The surface this nanobody covers is mostly helix, with adjoining loops and a short stretch of strand, and it mixes charged and nonpolar side chains. It belongs to a DNA-binding MarR family transcriptional regulator from Novosphingobium. All structures and effects on binding here are computed, not measured.

Target: MRHSSSSSRLSGLVGFHLRRVSAQSQIELEDVLADLDLRTIHYAVMAAIEVSPGGRQREIAGEARIRPGNLVPLLDQLEKRGLVRRAVDEADRRSVRFSLTDAGQAMLDDIHQRVLRHEQRFFAALDEVEQAGLIAVLRRIETP

Starting nanobody: EVQLVESGGGLVQAGGSLRLSCVASGITISGKGMAWYRQPPGNERDWVATIYRDATGEADSVKGRFTVSRDNAKNTLYLQMNSLEPEDTATYYCWDFANKIWGQGTLVTVSS

Here is the predicted structure of the unmutated complex.
């Protein structure tokens, strides 16, 4: 049985396969979140806020690995949906801190469960050892 | 056809209470993300309160005074508004996250 992708110059390139798998996974993840009117980037921002409740914009941007300028509209979108609240820092009134609302926390918990189910389905062709091995090799390439 | 229909608005004196309803048809609201927004005269639409499953969030301007809830059997979202102030005067809309639709709105007027 011949693989159509394996018969081209692209099929020997790791980057080609990474881009294909990443694109396929992203499409499914966006479908998973569609009924919440959220994108995967919103999930990343909410998760970053959960890790550092009361965090400042710069701390959230670093945790979510998002450029600070790109974070501003995402926080605004989340606040306008009632998922995130902002507060003036009592100790430094020039500073704004962010946390999840109760609705935001409940939604993040549900999103995380949906992501876990996506992971199970999407990588079902790999057993646990193969998945752990894949993570290990990918981490050797990732820049911090 | 998916529709959201708000009702329960009216004229009320400051300090009074109203309960708004948003009846959904064509969708089931159980467990869904839903929200109330309001549009004061001459202004943009502002977020009021959100419910997701049993968890809620309210805008600071209404916290402690407004409560969002739903009755899954009646497929209806509610907004209980207490201690109303003239600044609460607005057309109130419900919003469904999944279908990204608005109702037609219900007007609340709070007089001093």
């Amino acid at each position: 049985m011949r693989h159509s992708s394996s018969s081209s110059r692209l099929s020997g390139l790791v980057g080609f396969h990474l881009r294909r798998v990443s694109a396929q996974s992203q499409i499914e993840l966006e479908d998973v979140l569609a009924d919440l009117d959220l994108r995967t980037i919103h999930y990343a921002v909410m998760a970053a806020i959960e890790v550092s409740p009361g965090g400042r914009q710069r701390e959230i941007a670093g945790e979510a690995r998002i450029r600070p300028g790109n974070l501003v509209p995402l926080l605004d979108q989340l606040e306008k949906r009632g998922l995130v609240r902002r507060a003036v820092d009592e100790a430094d009134r020039r500073s704004v801190r962010f946390s999840l609302t109760d609705a935001g926390q409940a939604m993040l918990d549900d999103i995380h469960q949906r992501v876990l189910r996506h992971e199970q389905r999407f990588f079902a062709a790999l057993d646990e050892v193969e998945q752990a091995g894949l993570i290990a090799v990918l981490r050797r390439i990732e820049t911090p | 056809e998916v529709q959201l229909v708000e009702s329960g608005g009216g004229l009320v004196q400051a300090g009074g209470s109203l309960r708004l309803s948003c009846v959904a048809s064509g969708i089931t609201i159980s467990g869904k993300g839903m929200a109330w927004y309001r549009q004061p005269p001459g202004n943009e639409r502002d977020w009021v309160a959100t419910i997701y499953r049993d968890a809620t969030g309210e805008a600071d301007s209404v916290k402690g005074r407004f409560t969002v809830s739903r009755d899954n059997a009646k497929n209806t979202l509610y907004l209980q508004m207490n201690s109303l102030e003239p600044e609460d005067t607005a057309t109130y809309y419900c919003w469904d996250f999944a279908n990204k639709i608005w109702g037609q709105g219900t007007l609340v007027t709070v007089s001093s």

Numbering runs sequentially along each chain, without an antibody scheme. Each mutant alters the current lead, initially the starting nanobody.

## F97D

Problem: Is F to D at position 97 an upgrade for predicted binding?

Solution: No, it is predicted to be a large downgrade. This CDR3 phenylalanine rests against target L36 and M107. Aspartate trades those contacts for a salt bridge to target R81, and binder Y52 and A98 also lose contacts. A charge is probably costly beside this nonpolar patch.

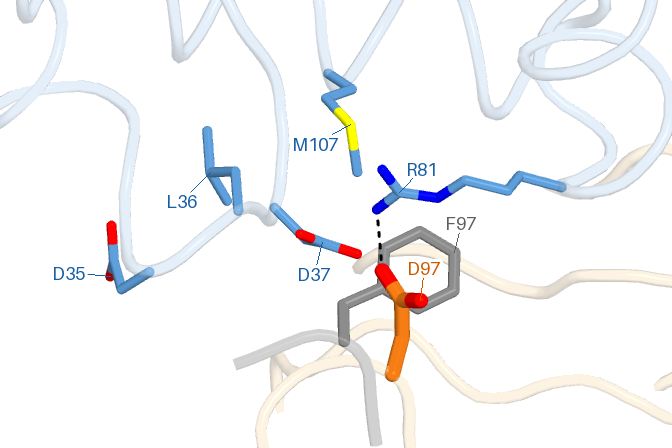
F to D at position 97 (old side chain gray, new orange), with target D35, L36, D37, R81 and M107 in blue. The close-ups each come from a single predicted structure, whose polar contacts are dashed; the text goes by what most predictions agree on, which may be fewer bonds.

## K100F

Problem: Is weaker binding predicted for K to F at position 100?

Solution: Yes, much weaker binding is predicted. The CDR3 lysine forms a salt bridge with target D37, which phenylalanine cannot do. That loss may be responsible, but the mutant cannot be reliably placed on the target.

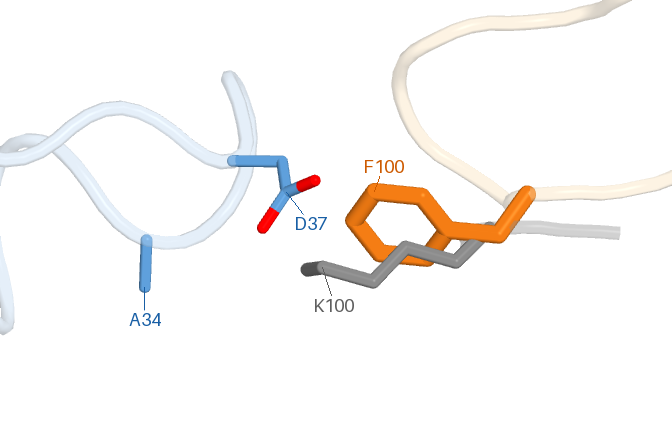
K to F at position 100, with target A34 and D37.

## G57S

Problem: Before I order G to S at position 57, is it expected to hurt binding?

Solution: No, it is predicted to help, and this mutant becomes the current lead. The CDR2 glycine only grazes target T101 and A103. Serine sits against T101 and hydrogen-bonds to the target G82 backbone, although binder T56 loses its backbone bond to A103. A small side chain seems to fill spare room.

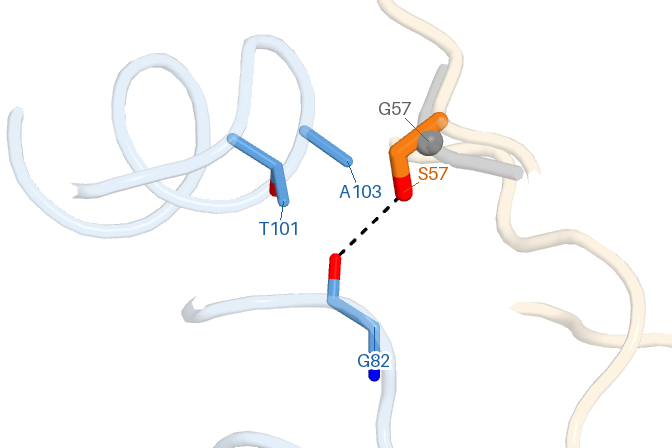
G to S at position 57, with target G82, T101 and A103.

## A98N

Problem: Does A to N at position 98 improve on the current lead?

Solution: No, it is a predicted downgrade. The CDR3 alanine lies against target D35, whereas asparagine hydrogen-bonds to that residue's backbone. The bond may not repay the cost of stripping water from the amide.

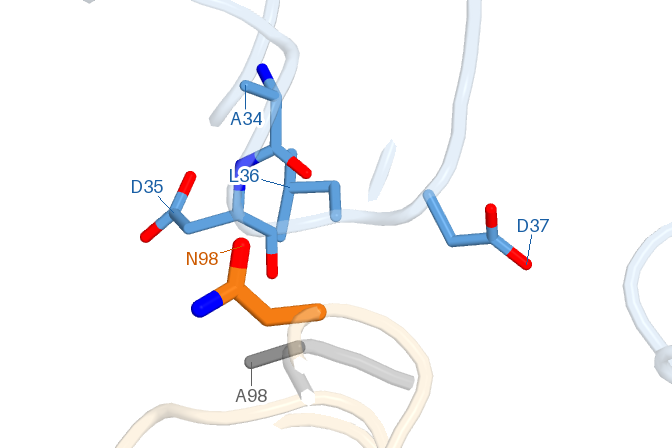
A to N at position 98, with target A34 through D37.

## G33F

Problem: Is G to F at position 33 expected to weaken binding?

Solution: No, better binding is expected, and the mutation joins S57 in the current lead. The CDR1 glycine has no consistent contact, while phenylalanine reaches target L36, R81, L83 and M107, probably burying a largely nonpolar patch. Binder F97 gives up target M107 and picks up D37.

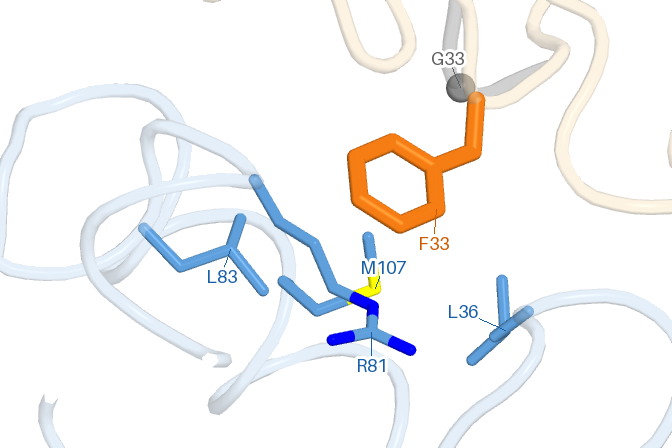
G to F at position 33, with target L36, R81, L83 and M107.

## S57A

Problem: Before S to A at position 57 goes on the order sheet, does it hurt modelled binding?

Solution: No, it is predicted to be essentially neutral, and serine stays. Alanine loses the hydrogen bond to target G82 but still touches T101, suggesting that fit matters more than that bond.

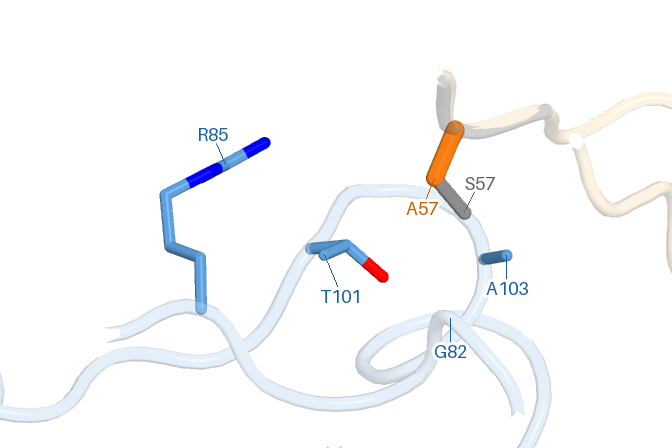
S to A at position 57, with target G82 and T101.

## S57R

Problem: Is S to R at position 57 an upgrade?

Solution: No, it is modelled as a large downgrade. Arginine keeps contact with target T101, loses the bond to G82 and presses against target R85. Bulk and repulsion between positive charges probably both contribute.

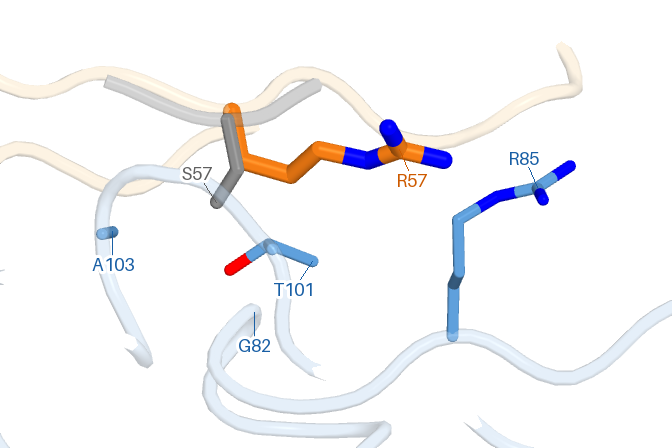
S to R at position 57, with target G82, R85 and T101.

## S57M

Problem: Is poorer binding expected with S to M at position 57?

Solution: Yes, weaker binding is predicted. Methionine touches target T101 without bonding to G82. Alanine does the same without penalty, so size is the likelier trouble.

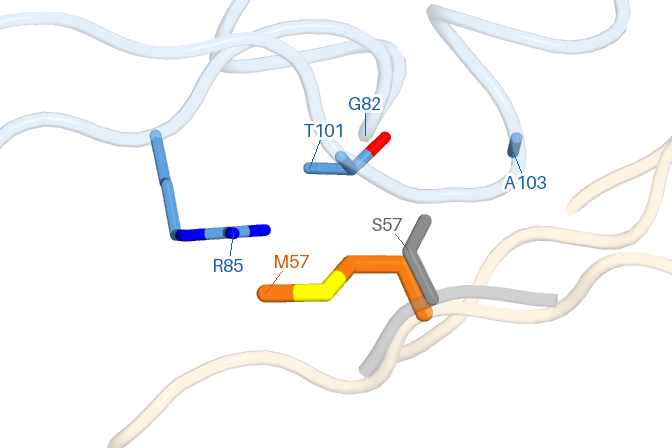
S to M at position 57, with target G82 and T101.

## Y52L

Problem: Before I order Y to L at position 52, does computed binding suffer?

Solution: Yes, it is predicted to suffer. The CDR2 tyrosine spans target L36, A106, M107 and D110, and hydrogen-bonds to D110. Leucine retains only A106 and M107, apparently covering too little of the helix.

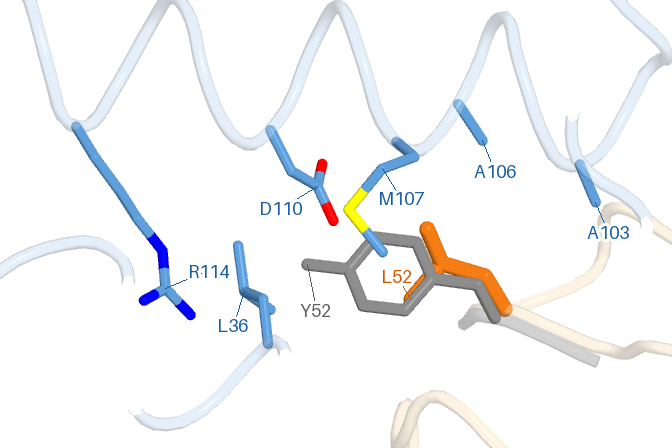
Y to L at position 52, with target L36, A106, M107 and D110.

## Y52R

Problem: Is Y to R at position 52 a step up from the current lead?

Solution: No, it is a large predicted step down. No dependable binding arrangement emerges, so contacts cannot explain the result. A flexible, charged chain may suit target A106 and M107 poorly compared with tyrosine's ring, even with acidic D110 nearby.

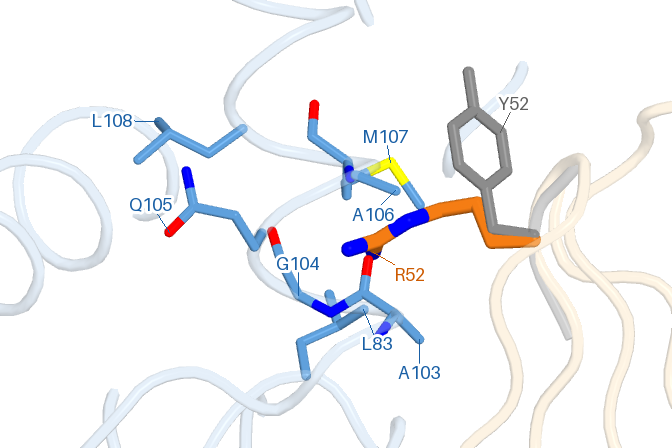
Y to R at position 52, overlaid on the current lead's pose, with target L83, A103, A106 and M107.

## E58D

Problem: Is E to D at position 58 predicted to weaken binding?

Solution: No, comparable binding is expected, and glutamate stays. This CDR2 residue only brushes target R85. Aspartate keeps the charge and gains a backbone hydrogen bond to R85, with no evident benefit.

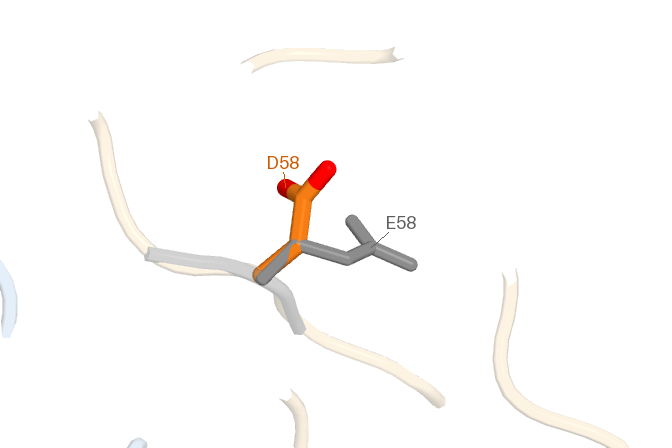
E to D at position 58, with no target residue near enough to draw.

## Y52I

Problem: Before Y to I at position 52 goes on order, is it expected to hurt binding?

Solution: Yes, predicted binding suffers. Isoleucine keeps target M107 and gains A103, but loses L36, A106 and D110. Binder F33 also parts from target L36. A branched chain again seems a poor substitute for a flat ring.

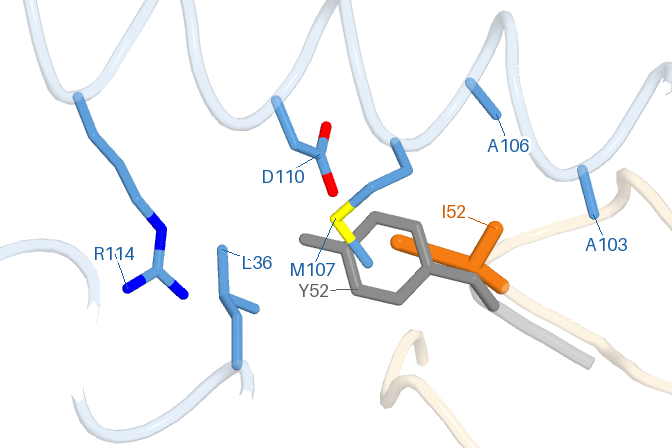
Y to I at position 52, with target L36, A103, M107 and D110.

## F97A

Problem: Is F to A at position 97 an upgrade?

Solution: No, it is a predicted sideways move, and phenylalanine stays. The ring now lies against target D37 and R81, whereas alanine touches L36. Binder W95 gains contact with target D37 and binder A98 forms a backbone hydrogen bond with target D35, while binder K100 loses its salt bridge. These shifts may cancel, and the ring may be dispensable with binder F33 covering the nonpolar patch.

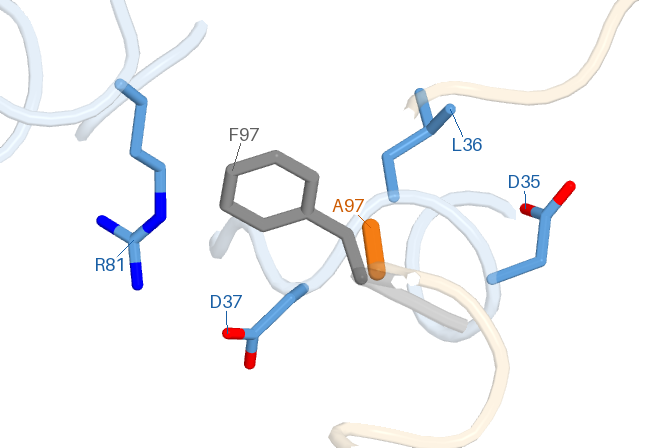
F to A at position 97, with target D35, L36, D37 and R81.

## Y52F

Problem: Is weaker binding predicted for Y to F at position 52?

Solution: No, comparable binding is expected, and tyrosine stays. Phenylalanine loses target L36 and the hydrogen bond to D110 but still covers A106, M107 and D110. The ring appears to matter more than the hydroxyl.

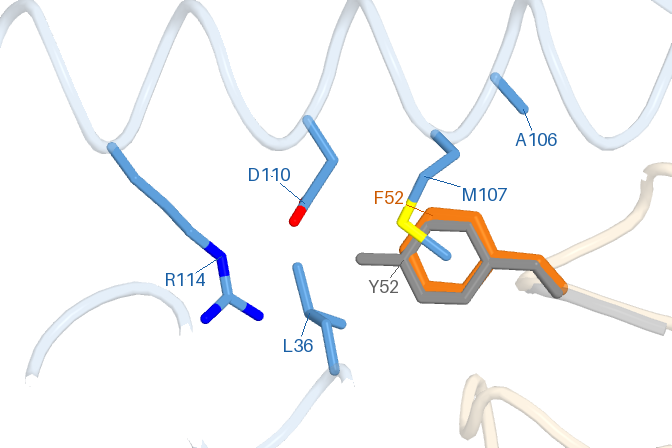
Y to F at position 52, with target A106, M107 and D110.

## A55S

Problem: Before I order A to S at position 55, does it harm modelled binding?

Solution: No, the prediction is essentially neutral, and alanine stays. The CDR2 alanine rests on target D102, while serine skims D102, A103 and A106. Either small side chain seems acceptable.

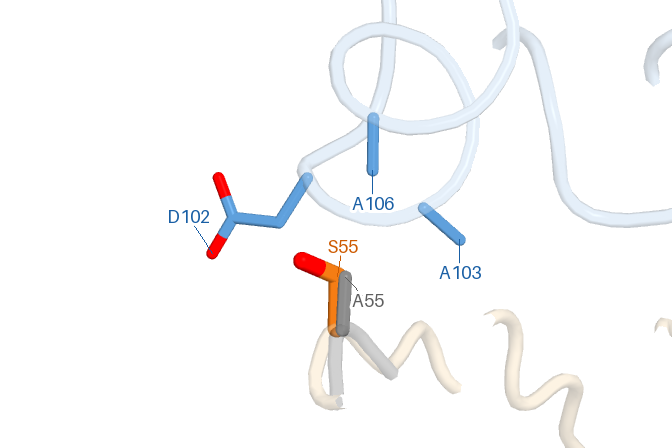
A to S at position 55, with target D102, A103 and A106.

## Y52S

Problem: Does Y to S at position 52 improve on the current lead?

Solution: No, it is a large predicted downgrade. The mutant's placement is too uncertain to read contacts from, but serine is presumably too small and polar to replace the ring over target A106 and M107.

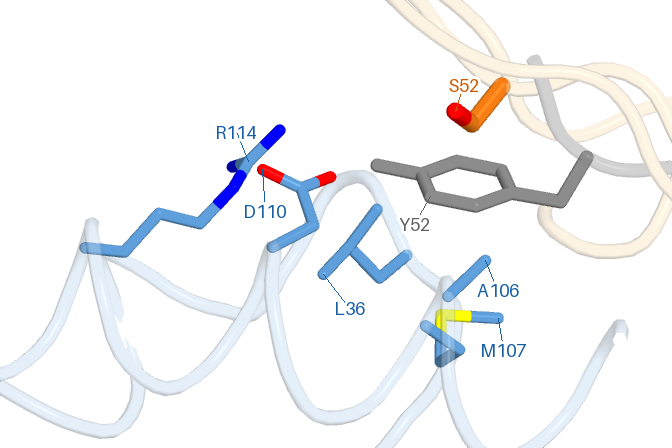
Y to S at position 52, with target L36, A106, M107 and D110.

## What the target wants

The best design carries G to S at position 57 and G to F at position 33. Its interface is confidently modelled, and it is predicted to bind far better than the starting nanobody.

Final nanobody: EVQLVESGGGLVQAGGSLRLSCVASGITISGKFMAWYRQPPGNERDWVATIYRDATSEADSVKGRFTVSRDNAKNTLYLQMNSLEPEDTATYYCWDFANKIWGQGTLVTVSS

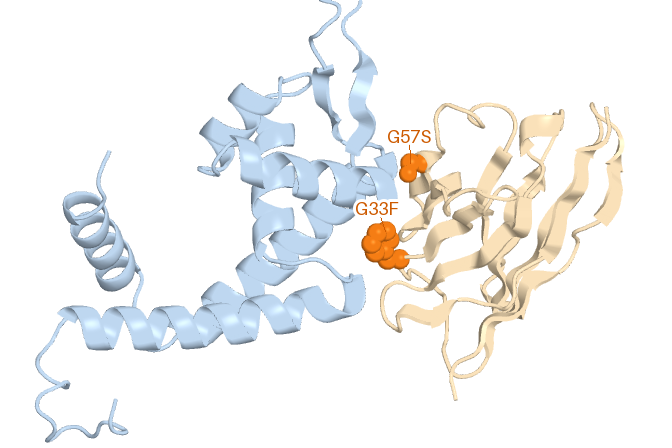
The final complex, target pale blue and binder pale orange, with the mutated side chains as orange spheres.

The predictions favor aromatic rings around target M107: phenylalanine at binder position 33, and tyrosine or phenylalanine at 52. They prefer serine or alanine at binder position 57, against target T101, along with alanine over asparagine at 98 and lysine over phenylalanine at 100, beside target D37. Binder position 97 accepts phenylalanine or alanine, at least with F33 present.

Binder Y37, W47 and T50 meet target K80 through G82, and binder R53 and D60 form salt bridges with target D110 and R85 respectively, though no mutant tests their importance.

The predictions argue against aspartate at binder position 97, long side chains at 57, especially positive ones near target R85, and losing the ring at 52. Overall, they favor well-fitted nonpolar contact over simply adding hydrogen bonds or salt bridges.